Designing a nanobody against ribosomal protein L10

A proline, with its rigid ring and no backbone NH to donate, sat in a loop at the chosen site on bacterial 50S ribosomal protein L10. Structures here were computed rather than measured, and so was every verdict on binding, which came from scoring the predicted interface.

Target sequence: MALNLQDKQAIVAEVSEVAKGALSAVVADSRGVTVDKMTELRKAGREAGVYMRVVRNTLLRRVVEGTQFECLKDTFVGPTLIAYSMEHPGAAARLFKRVRESECKI

Starting nanobody: QVQLQESGGGLVQPGGSLRLSCAASGSSVSDLFMGWYRQAPGKQRELVAAIFRSGSTRYADSVKGRFTISRDNAKNTVYLQMNSLKPEDTAVYYCTAFDFDTYDEYWGQGTQVTVSS

Predicted complex (target, then binder):
Amino acid sequence: MALNLQDKQAIVAEVSEVAKGALSAVVADSRGVTVDKMTELRKAGREAGVYMRVVRNTLLRRVVEGTQFECLKDTFVGPTLIAYSMEHPGAAARLFKRVRESECKI
Amino acid sequence: QVQLQESGGGLVQPGGSLRLSCAASGSSVSDLFMGWYRQAPGKQRELVAAIFRSGSTRYADSVKGRFTISRDNAKNTVYLQMNSLKPEDTAVYYCTAFDFDTYDEYWGQGTQVTVSS
């Protein structure tokens, strides 16, 4: 089922608001990340204060506009996992370091 | 390596003010993410305020409008100005530094702030 306009606007608004409070951001290609690995990432992220979401690259460009993370816009290829450290500036990078050996790439 | 020394904590009445200082050595504060965290007894440590290398700042919602983070590059020191203090601000306050290039992190020993009648 394709997202309607209201769903797209809600995603952009939510992820954009989170970006304003974030201490750092990491991006990864979400293709090849299994459902089990995504579940592990989301659990570890909640424990580490990391917000994460898979977002289409076109929506993600709008999300990073006007934020300190605009430098990431050239990294978006396909469906992208974006992760924001909300509590500690190194949390997202550390989280993805542990998962990168499991198919997640930054 | 980088060493951080906090000072300026103490006992203050509600509505009062304190200024915390974090003197750094081993690296320039202008090259680092600098932050203040606090931890009250029985609670998890929480971010209070941060200043990025660019000078951009971030604040916890609970302190916005009352606390101000700043840095003085000449003194290699970061400050937390705390105004309109409330009893719920009582905690040990920790200065932290983070290097986004190396991912090294550094912590001070903490300074106690107590807001009580």
């Amino acid at each position: 089922m394709a997202l309607n306009l209201q769903d797209k606007q809600a995603i952009v608004a939510e992820v954009s608001e989170v970006a304003k409070g974030a201490l750092s951001a990491v991006v990864a290609d979400s293709r090849g990340v299994t459902v089990d690995k995504m579940t592990e990432l989301r659990k570890a992220g909640r424990e580490a204060g990391v917000y994460m979401r898979v977002v289409r690259n076109t929506l993600l460009r709008r999300v990073v506009e006007g934020t300190q993370f605009e430098c990431l816009k050239d990294t978006f290829v396909g469906p992208t996992l974006i992760a924001y450290s909300m509590e500690h500036p190194g949390a997202a990078a550390r989280l993805f370091k542990r998962v990168r050996e499991s198919e997640c790439k930054i | 390596q980088v060493q951080l020394q906090e000072s300026g904590g103490g006992l203050v009445q509600p509505g009062g003010s304190l200024r915390l200082s974090c003197a750094a050595s081993g690296s320039s504060v202008s090259d680092l993410f600098m932050g203040w965290y606090r931890q009250a007894p029985g609670k998890q440590r929480e971010l209070v305020a941060a200043i990025f290398r660019s000078g951009s700042t971030r604040y916890a919602d609970s302190v916005k409008g009352r606390f101000t983070i700043s840095r003085d590059n000449a003194k290699n020191t970061v400050y937390l100005q705390m105004n309109s203090l409330k009893p719920e601000d009582t905690a040990v306050y920790y200065c932290t530094a983070f290097d986004f290039d190396t991912y090294d992190e550094y912590w001070g020993q903490g300074t106690q702030v107590t807001v009580s009648s």

Numbering runs sequentially along each chain, with no antibody scheme. At the start, the binder's Phe33 (CDR1), Phe98 and Phe100 (CDR3) surrounded that proline, the target's Pro89. Phe33 also joined Phe52 (CDR2) and framework Leu47 against the target's Leu23. Each trial edited the incumbent, the best binder so far.

1. With tyrosine in place of Phe52, asparagine in place of Arg58 and leucine in place of Glu105, predicted affinity fell sharply. In CDR2, Arg58 had hydrogen-bonded to the target's Lys20 backbone. In CDR3, Glu105 had bonded to the target's His88 and formed a salt bridge with Arg94, both impossible for leucine. The variant could not be placed reliably.

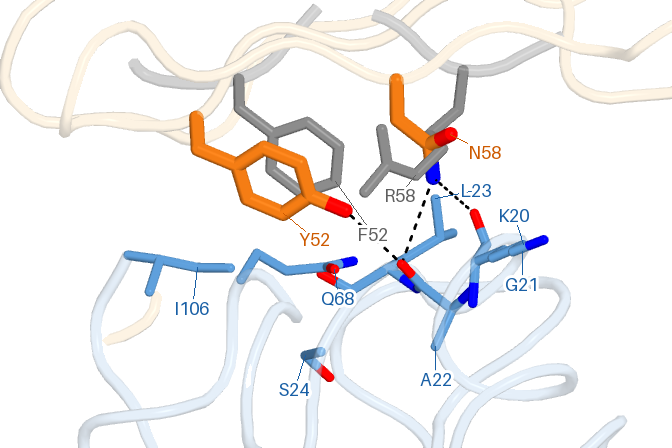
Tyr52 and Asn58 near the target's Lys20 and Leu23, with old side chains gray, new ones orange and target residues blue. Each close-up shows one of several predicted models, with close polar atoms joined by dashes; the text goes by what most predictions agree on, which may be fewer bonds.

2. Tyrosine in place of Phe33, alanine in place of Phe52 and leucine in place of Glu105 came out far behind in the prediction. No dependable pose emerged. Alanine probably left the target's Leu23 poorly covered, and the acid facing its Arg94 was again missing.

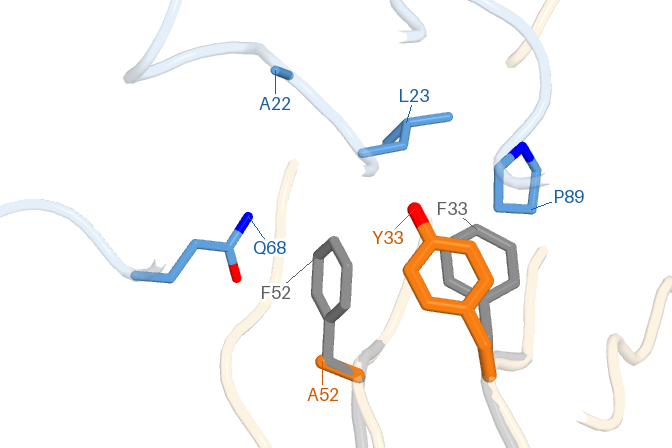
Tyr33 and Ala52, overlaid on the incumbent's pose, near the target's Leu23 and Pro89.

3. Leucine in place of Phe52, alanine in place of Phe98 and lysine in place of Tyr103 made binding much less likely, by the model. The old rings had covered the target's Leu23, Pro89, Gly90 and Ala93. Such small or nonpolar residues generally suit broad aromatic partners, which may explain why the variant found no clear position.

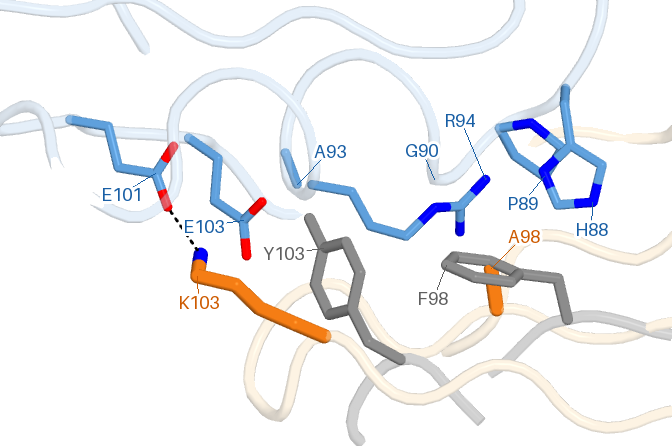
Ala98 and Lys103 near the target's Pro89, Gly90 and Ala93.

4. Serine in place of Phe33, asparagine in place of Phe52, tyrosine in place of Phe98 and isoleucine in place of Tyr103 proved far inferior by the score. The docking was uncertain. Both rings against the target's Leu23 had become small polar groups, plausibly a poor match for leucine.

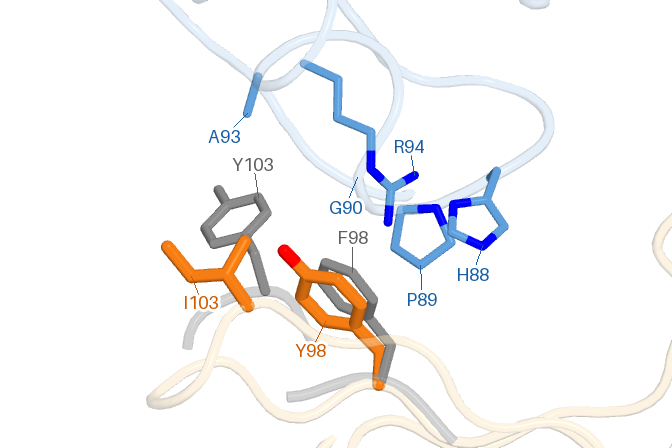
Tyr98 and Ile103, overlaid on the incumbent's pose, near the target's Pro89, Gly90 and Ala93.

5. The variant with leucine in place of Phe52, histidine in place of Arg58, isoleucine in place of Phe100 and valine in place of Tyr103 dropped steeply in predicted affinity. Phe100 had rested on the target's Ser24 and Pro89. With no trustworthy pose, one could only suspect that greasy side chains alone did not replace the rings' shape.

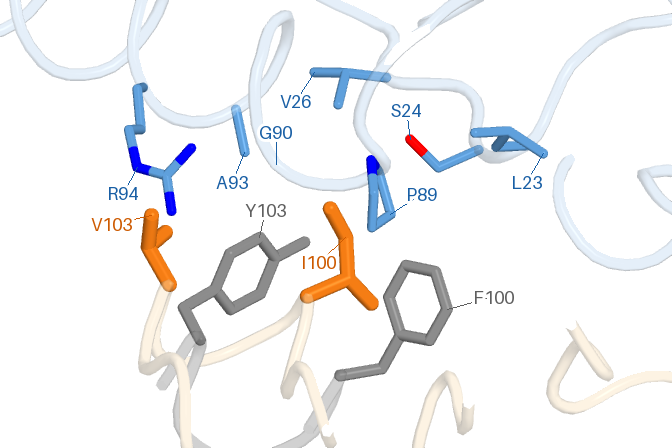
Ile100 and Val103 near the target's Ser24, Pro89 and Ala93.

6. Tyrosine in place of each of Thr96, Phe98 and Phe100, with glutamate in place of Tyr103, raised predicted affinity, and this variant became the incumbent. Tyr96 newly reached the target's Pro89, while Tyr98 kept Pro89 and Gly90. Tyr100 hydrogen-bonded to the target's Leu23 backbone and lay against Pro89, Lys105 and Ile106. The binder's Glu103 traded packing for a salt bridge with the target's Arg100, though it sat near the target's like-charged Glu103. Elsewhere, the binder's Asp101 paired with the target's Lys105, and framework Trp107 met the target's His88. No single edit could be credited.

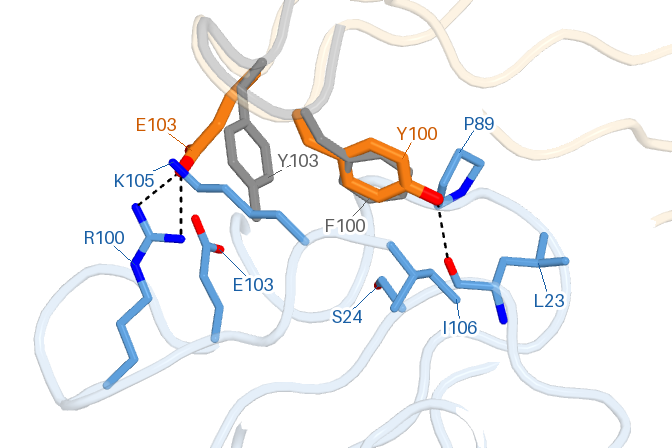
Tyr100 and Glu103 near the target's Leu23, Pro89, Arg100 and Lys105.

7. Phenylalanine in place of Tyr98, methionine in place of Glu103 and tyrosine in place of Glu105 left the design far behind in the prediction. Phe98 kept the same partners, and Met103 settled on the target's Gly90 and Ala93, with a backbone hydrogen bond to Arg94. But the salt bridges to the target's Arg100 and Arg94 vanished, Tyr105 only grazed Arg94, and Tyr100 slipped off the target's Lys105. Lost charge pairing may have contributed.

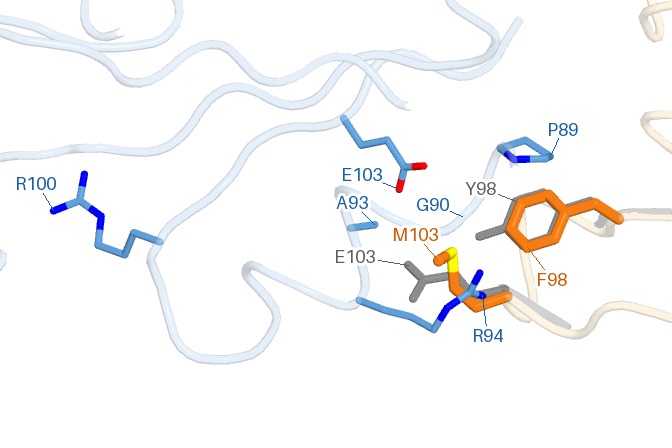
Met103 and Phe98 near the target's Gly90, Arg94 and Arg100.

8. Serine in place of Tyr96, phenylalanine in place of Tyr100 and tyrosine in place of Asp101 left predicted affinity about level, and the incumbent stayed. Ser96 gave up the target's Pro89. Phe100 lost the bond to the target's Leu23 but kept its packing, added Ser24 and made a backbone hydrogen bond to Lys105. Tyr101 leaned on that lysine instead of pairing with its charge. Gains and losses may have cancelled.

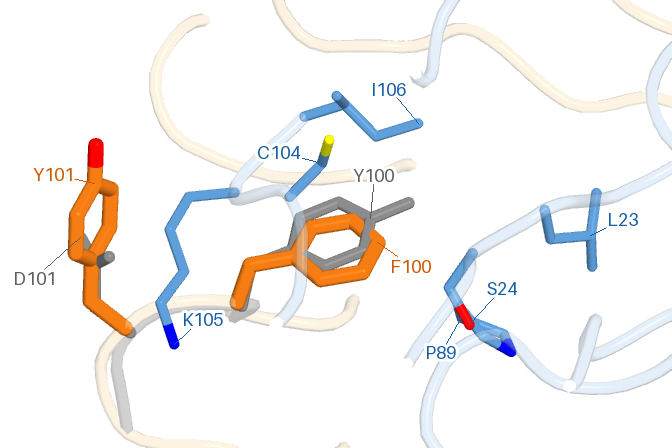
Phe100 and Tyr101 near the target's Ser24, Pro89 and Lys105.

9. With tryptophan in place of Tyr96, histidine in place of Tyr98 and serine in place of Asp101, the design was much less likely to bind, by the model. Its placement was unresolved. Resizing two rings beside the target's Pro89 may have spoiled the fit, while serine offered its Lys105 no charge.

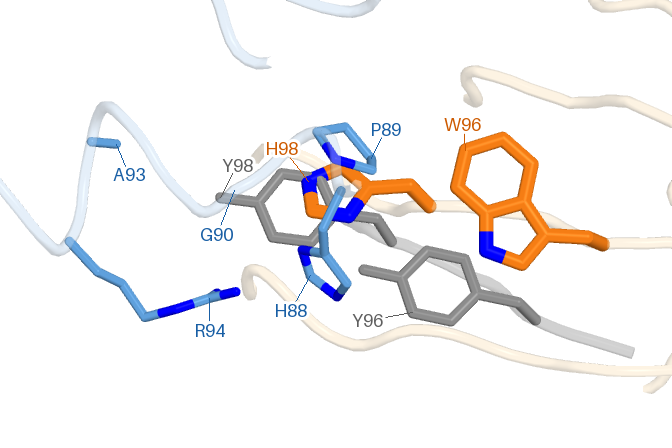
Trp96 and His98 near the target's His88, Pro89 and Gly90.

10. Arginine in place of Phe33, with leucine in place of both Phe52 and Tyr98, was far inferior by the score. No convincing complex formed. The edits removed rings from the target's Leu23, Pro89 and Ile106, and arginine presumably suited that nonpolar surface poorly.

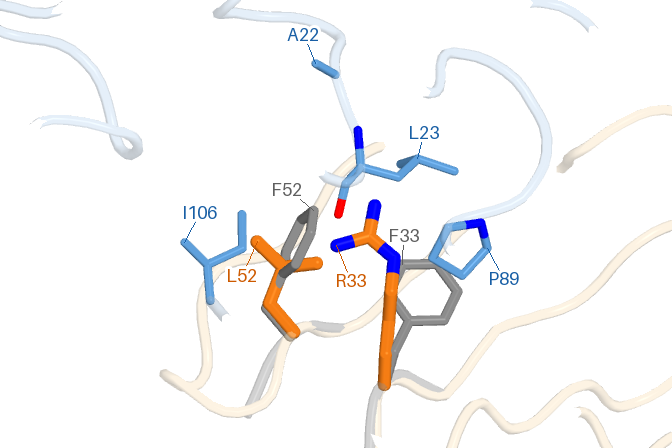
Arg33 and Leu52, overlaid on the incumbent's pose, near the target's Leu23, Pro89 and Ile106.

11. Tryptophan in place of Phe33, lysine in place of Phe52 and phenylalanine in place of both Tyr98 and Tyr100 lowered predicted affinity greatly. Trp33 and Phe98 kept their predecessors' partners. Lys52 hydrogen-bonded to the target's Gln68 but left Leu23, and Phe100 lost the bond to that leucine's backbone. New hydrogen bonds from Phe100's backbone to the target's Lys105, and from framework Tyr37 to the target's His88, apparently did not compensate.

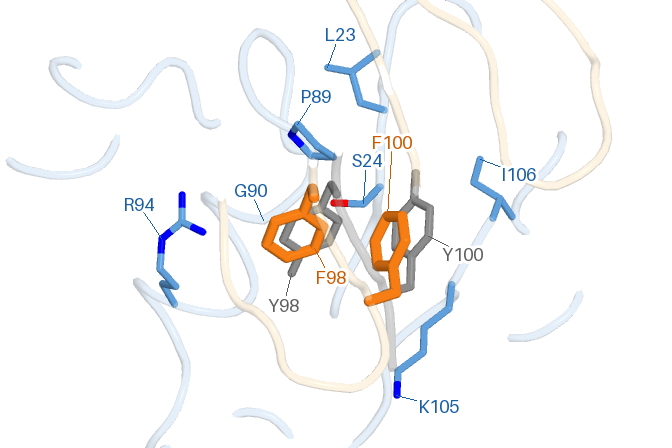
Phe98 and Phe100 near the target's Leu23, Pro89 and Lys105.

12. Glutamate in place of Phe52, valine in place of Arg53, phenylalanine in place of Tyr96 and tyrosine in place of Glu105 came out behind in the prediction. Val53 and the binder's Ser54 made backbone bonds with the target's Ile106, and Phe96 stayed on Pro89. Tyr105 nestled against the target's His88, Pro89 and Arg94, bonding to nearby backbone. Yet Glu52 left the target's Leu23, Tyr100 left Pro89 and the Arg94 salt bridge disappeared, losses that seemingly outweighed the additions.

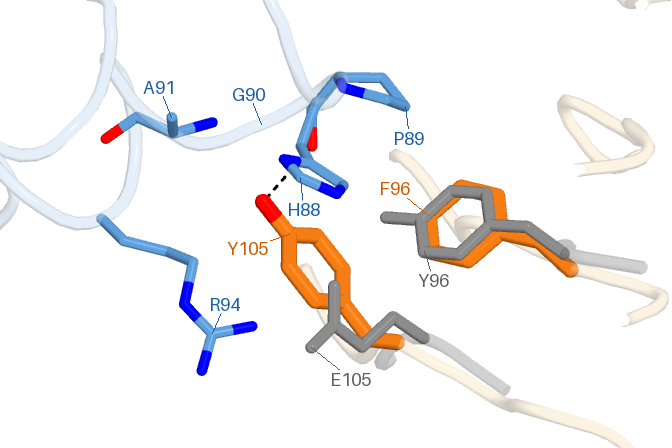
Phe96 and Tyr105 near the target's His88, Pro89 and Arg94.

13. Glutamine in place of Arg53, glycine in place of Arg58 and lysine in place of Tyr100 sent predicted affinity far down. The two CDR2 arginines had bonded to the target's backbone at Lys105 and Lys20, respectively. The pose was unreliable, but the new lysine might also have been repelled by the target's Lys105.

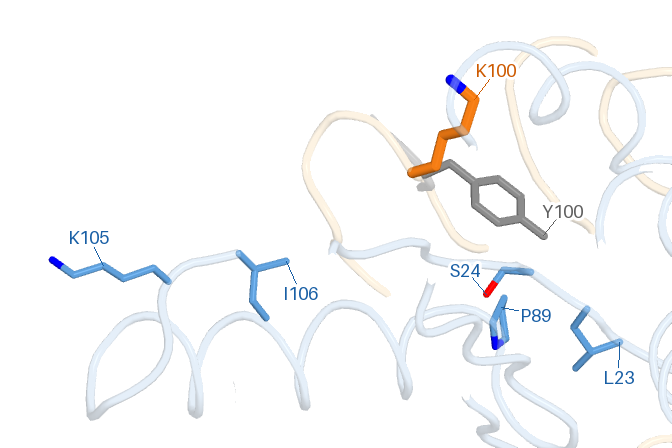
Lys100 near the target's Leu23, Pro89 and Lys105.

14. Tyrosine in place of Phe52, threonine in place of Tyr96, phenylalanine in place of Tyr98 and serine in place of Thr102 were together far inferior by the score. No settled arrangement appeared. Thr102 had lacked a steady partner, and positions 96 and 98 merely reverted to their starting residues, so the contacts did not explain so large a drop.

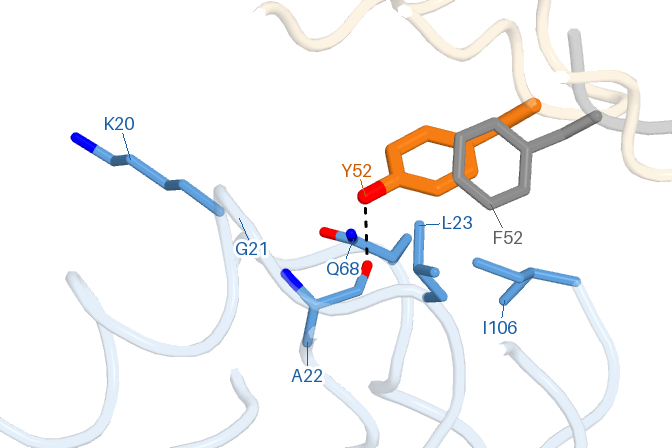
Tyr52 near the target's Leu23, Gln68 and Ile106.

15. Threonine in place of Phe52, arginine in place of Tyr96, serine in place of Tyr100 and leucine in place of Glu105 made the design far less likely to bind, by the model. It could not be docked with confidence, perhaps because rings on the target's Leu23 and Pro89 went along with the charge partner of its Arg94.

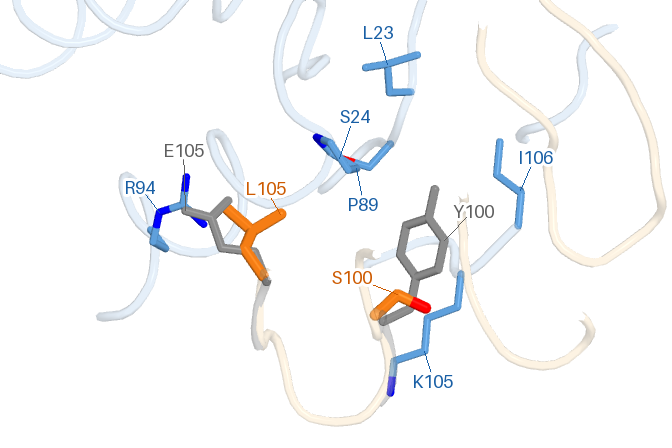
Ser100 and Leu105, overlaid on the incumbent's pose, near the target's Pro89, Arg94 and Lys105.

16. With tryptophan in place of Phe33, lysine in place of Phe52 and phenylalanine in place of Tyr100, predicted affinity fell. Lys52 again swapped the target's Leu23 for Gln68, and Phe100 lacked the bond to Leu23. This was trial 11 with Tyr98 retained, and the smaller loss suggested that its hydroxyl helped here, although its contacts did not show why.

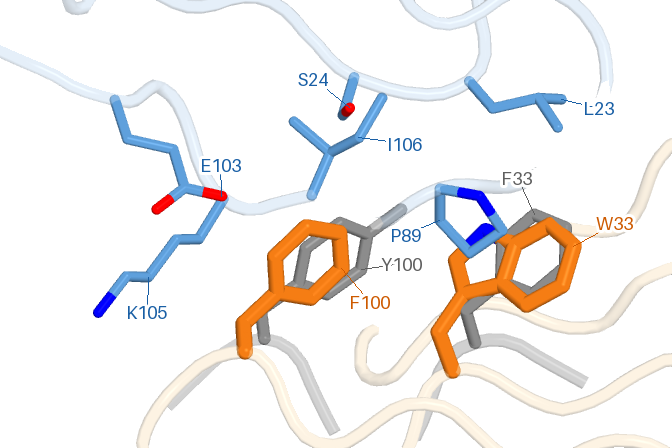
Trp33 and Phe100 near the target's Leu23, Ser24 and Pro89.

17. Tyrosine in place of Leu32, leucine in place of Thr57 and glutamate in place of Asp101 came out ahead in the prediction, giving a new incumbent. Positions 32 (CDR1) and 57 (CDR2) had no steady target contact before or after. Glu101 kept the salt bridge to the target's Lys105. Its longer reach might have helped, but the contacts left the gain unexplained.

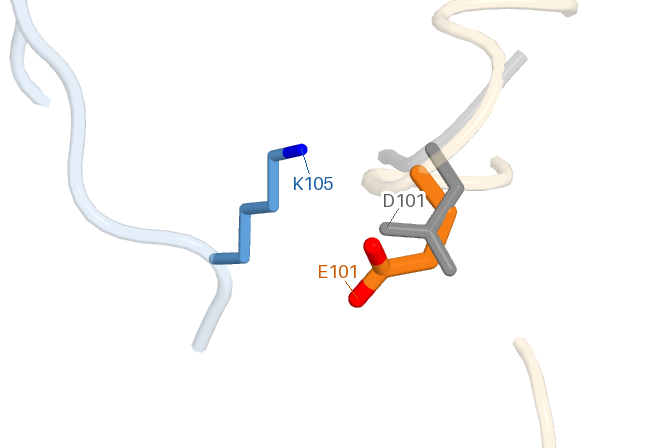
Glu101 beside the target's Lys105.

The best design combined the edits of trials 6 and 17. It was far superior to the start by the score, with a moderately confident predicted interface.

Final nanobody: QVQLQESGGGLVQPGGSLRLSCAASGSSVSDYFMGWYRQAPGKQRELVAAIFRSGSLRYADSVKGRFTISRDNAKNTVYLQMNSLKPEDTAVYYCYAYDYETEDEYWGQGTQVTVSS

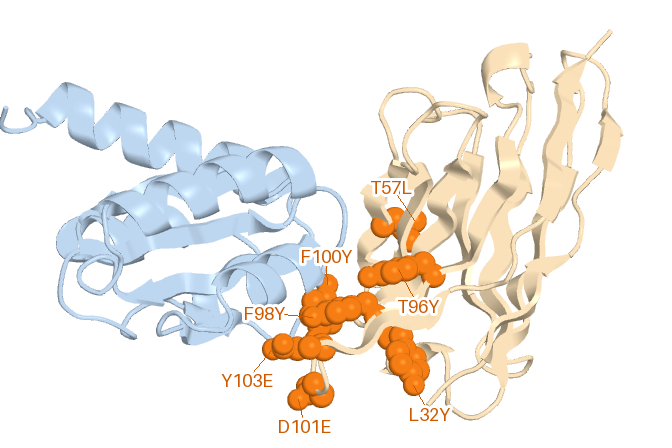
The final complex, target pale blue and binder pale orange, with side chains that differ from the start as orange spheres.

The predictions favored aromatic cover for the target's Leu23 and Pro89: phenylalanine at binder positions 33 and 52, and tyrosine at 98 and 100, the latter bonding to the Leu23 backbone. Tyr96 added packing, though one variant held level without it and with phenylalanine at 100. Around this core, they favored acids at binder positions 101 and 105, facing the target's Lys105 and Arg94, and arginines at 53 and 58 for backbone hydrogen bonds. The binder's Glu103 was less clear-cut, since its final pose kept the nearby like charge without the salt bridge. The changes to avoid were small or charged residues in the aromatic core and any replacement of the binder's Phe33, Phe52 or Glu105. Every variant that replaced one of those three fell behind in the prediction, though always with other edits alongside.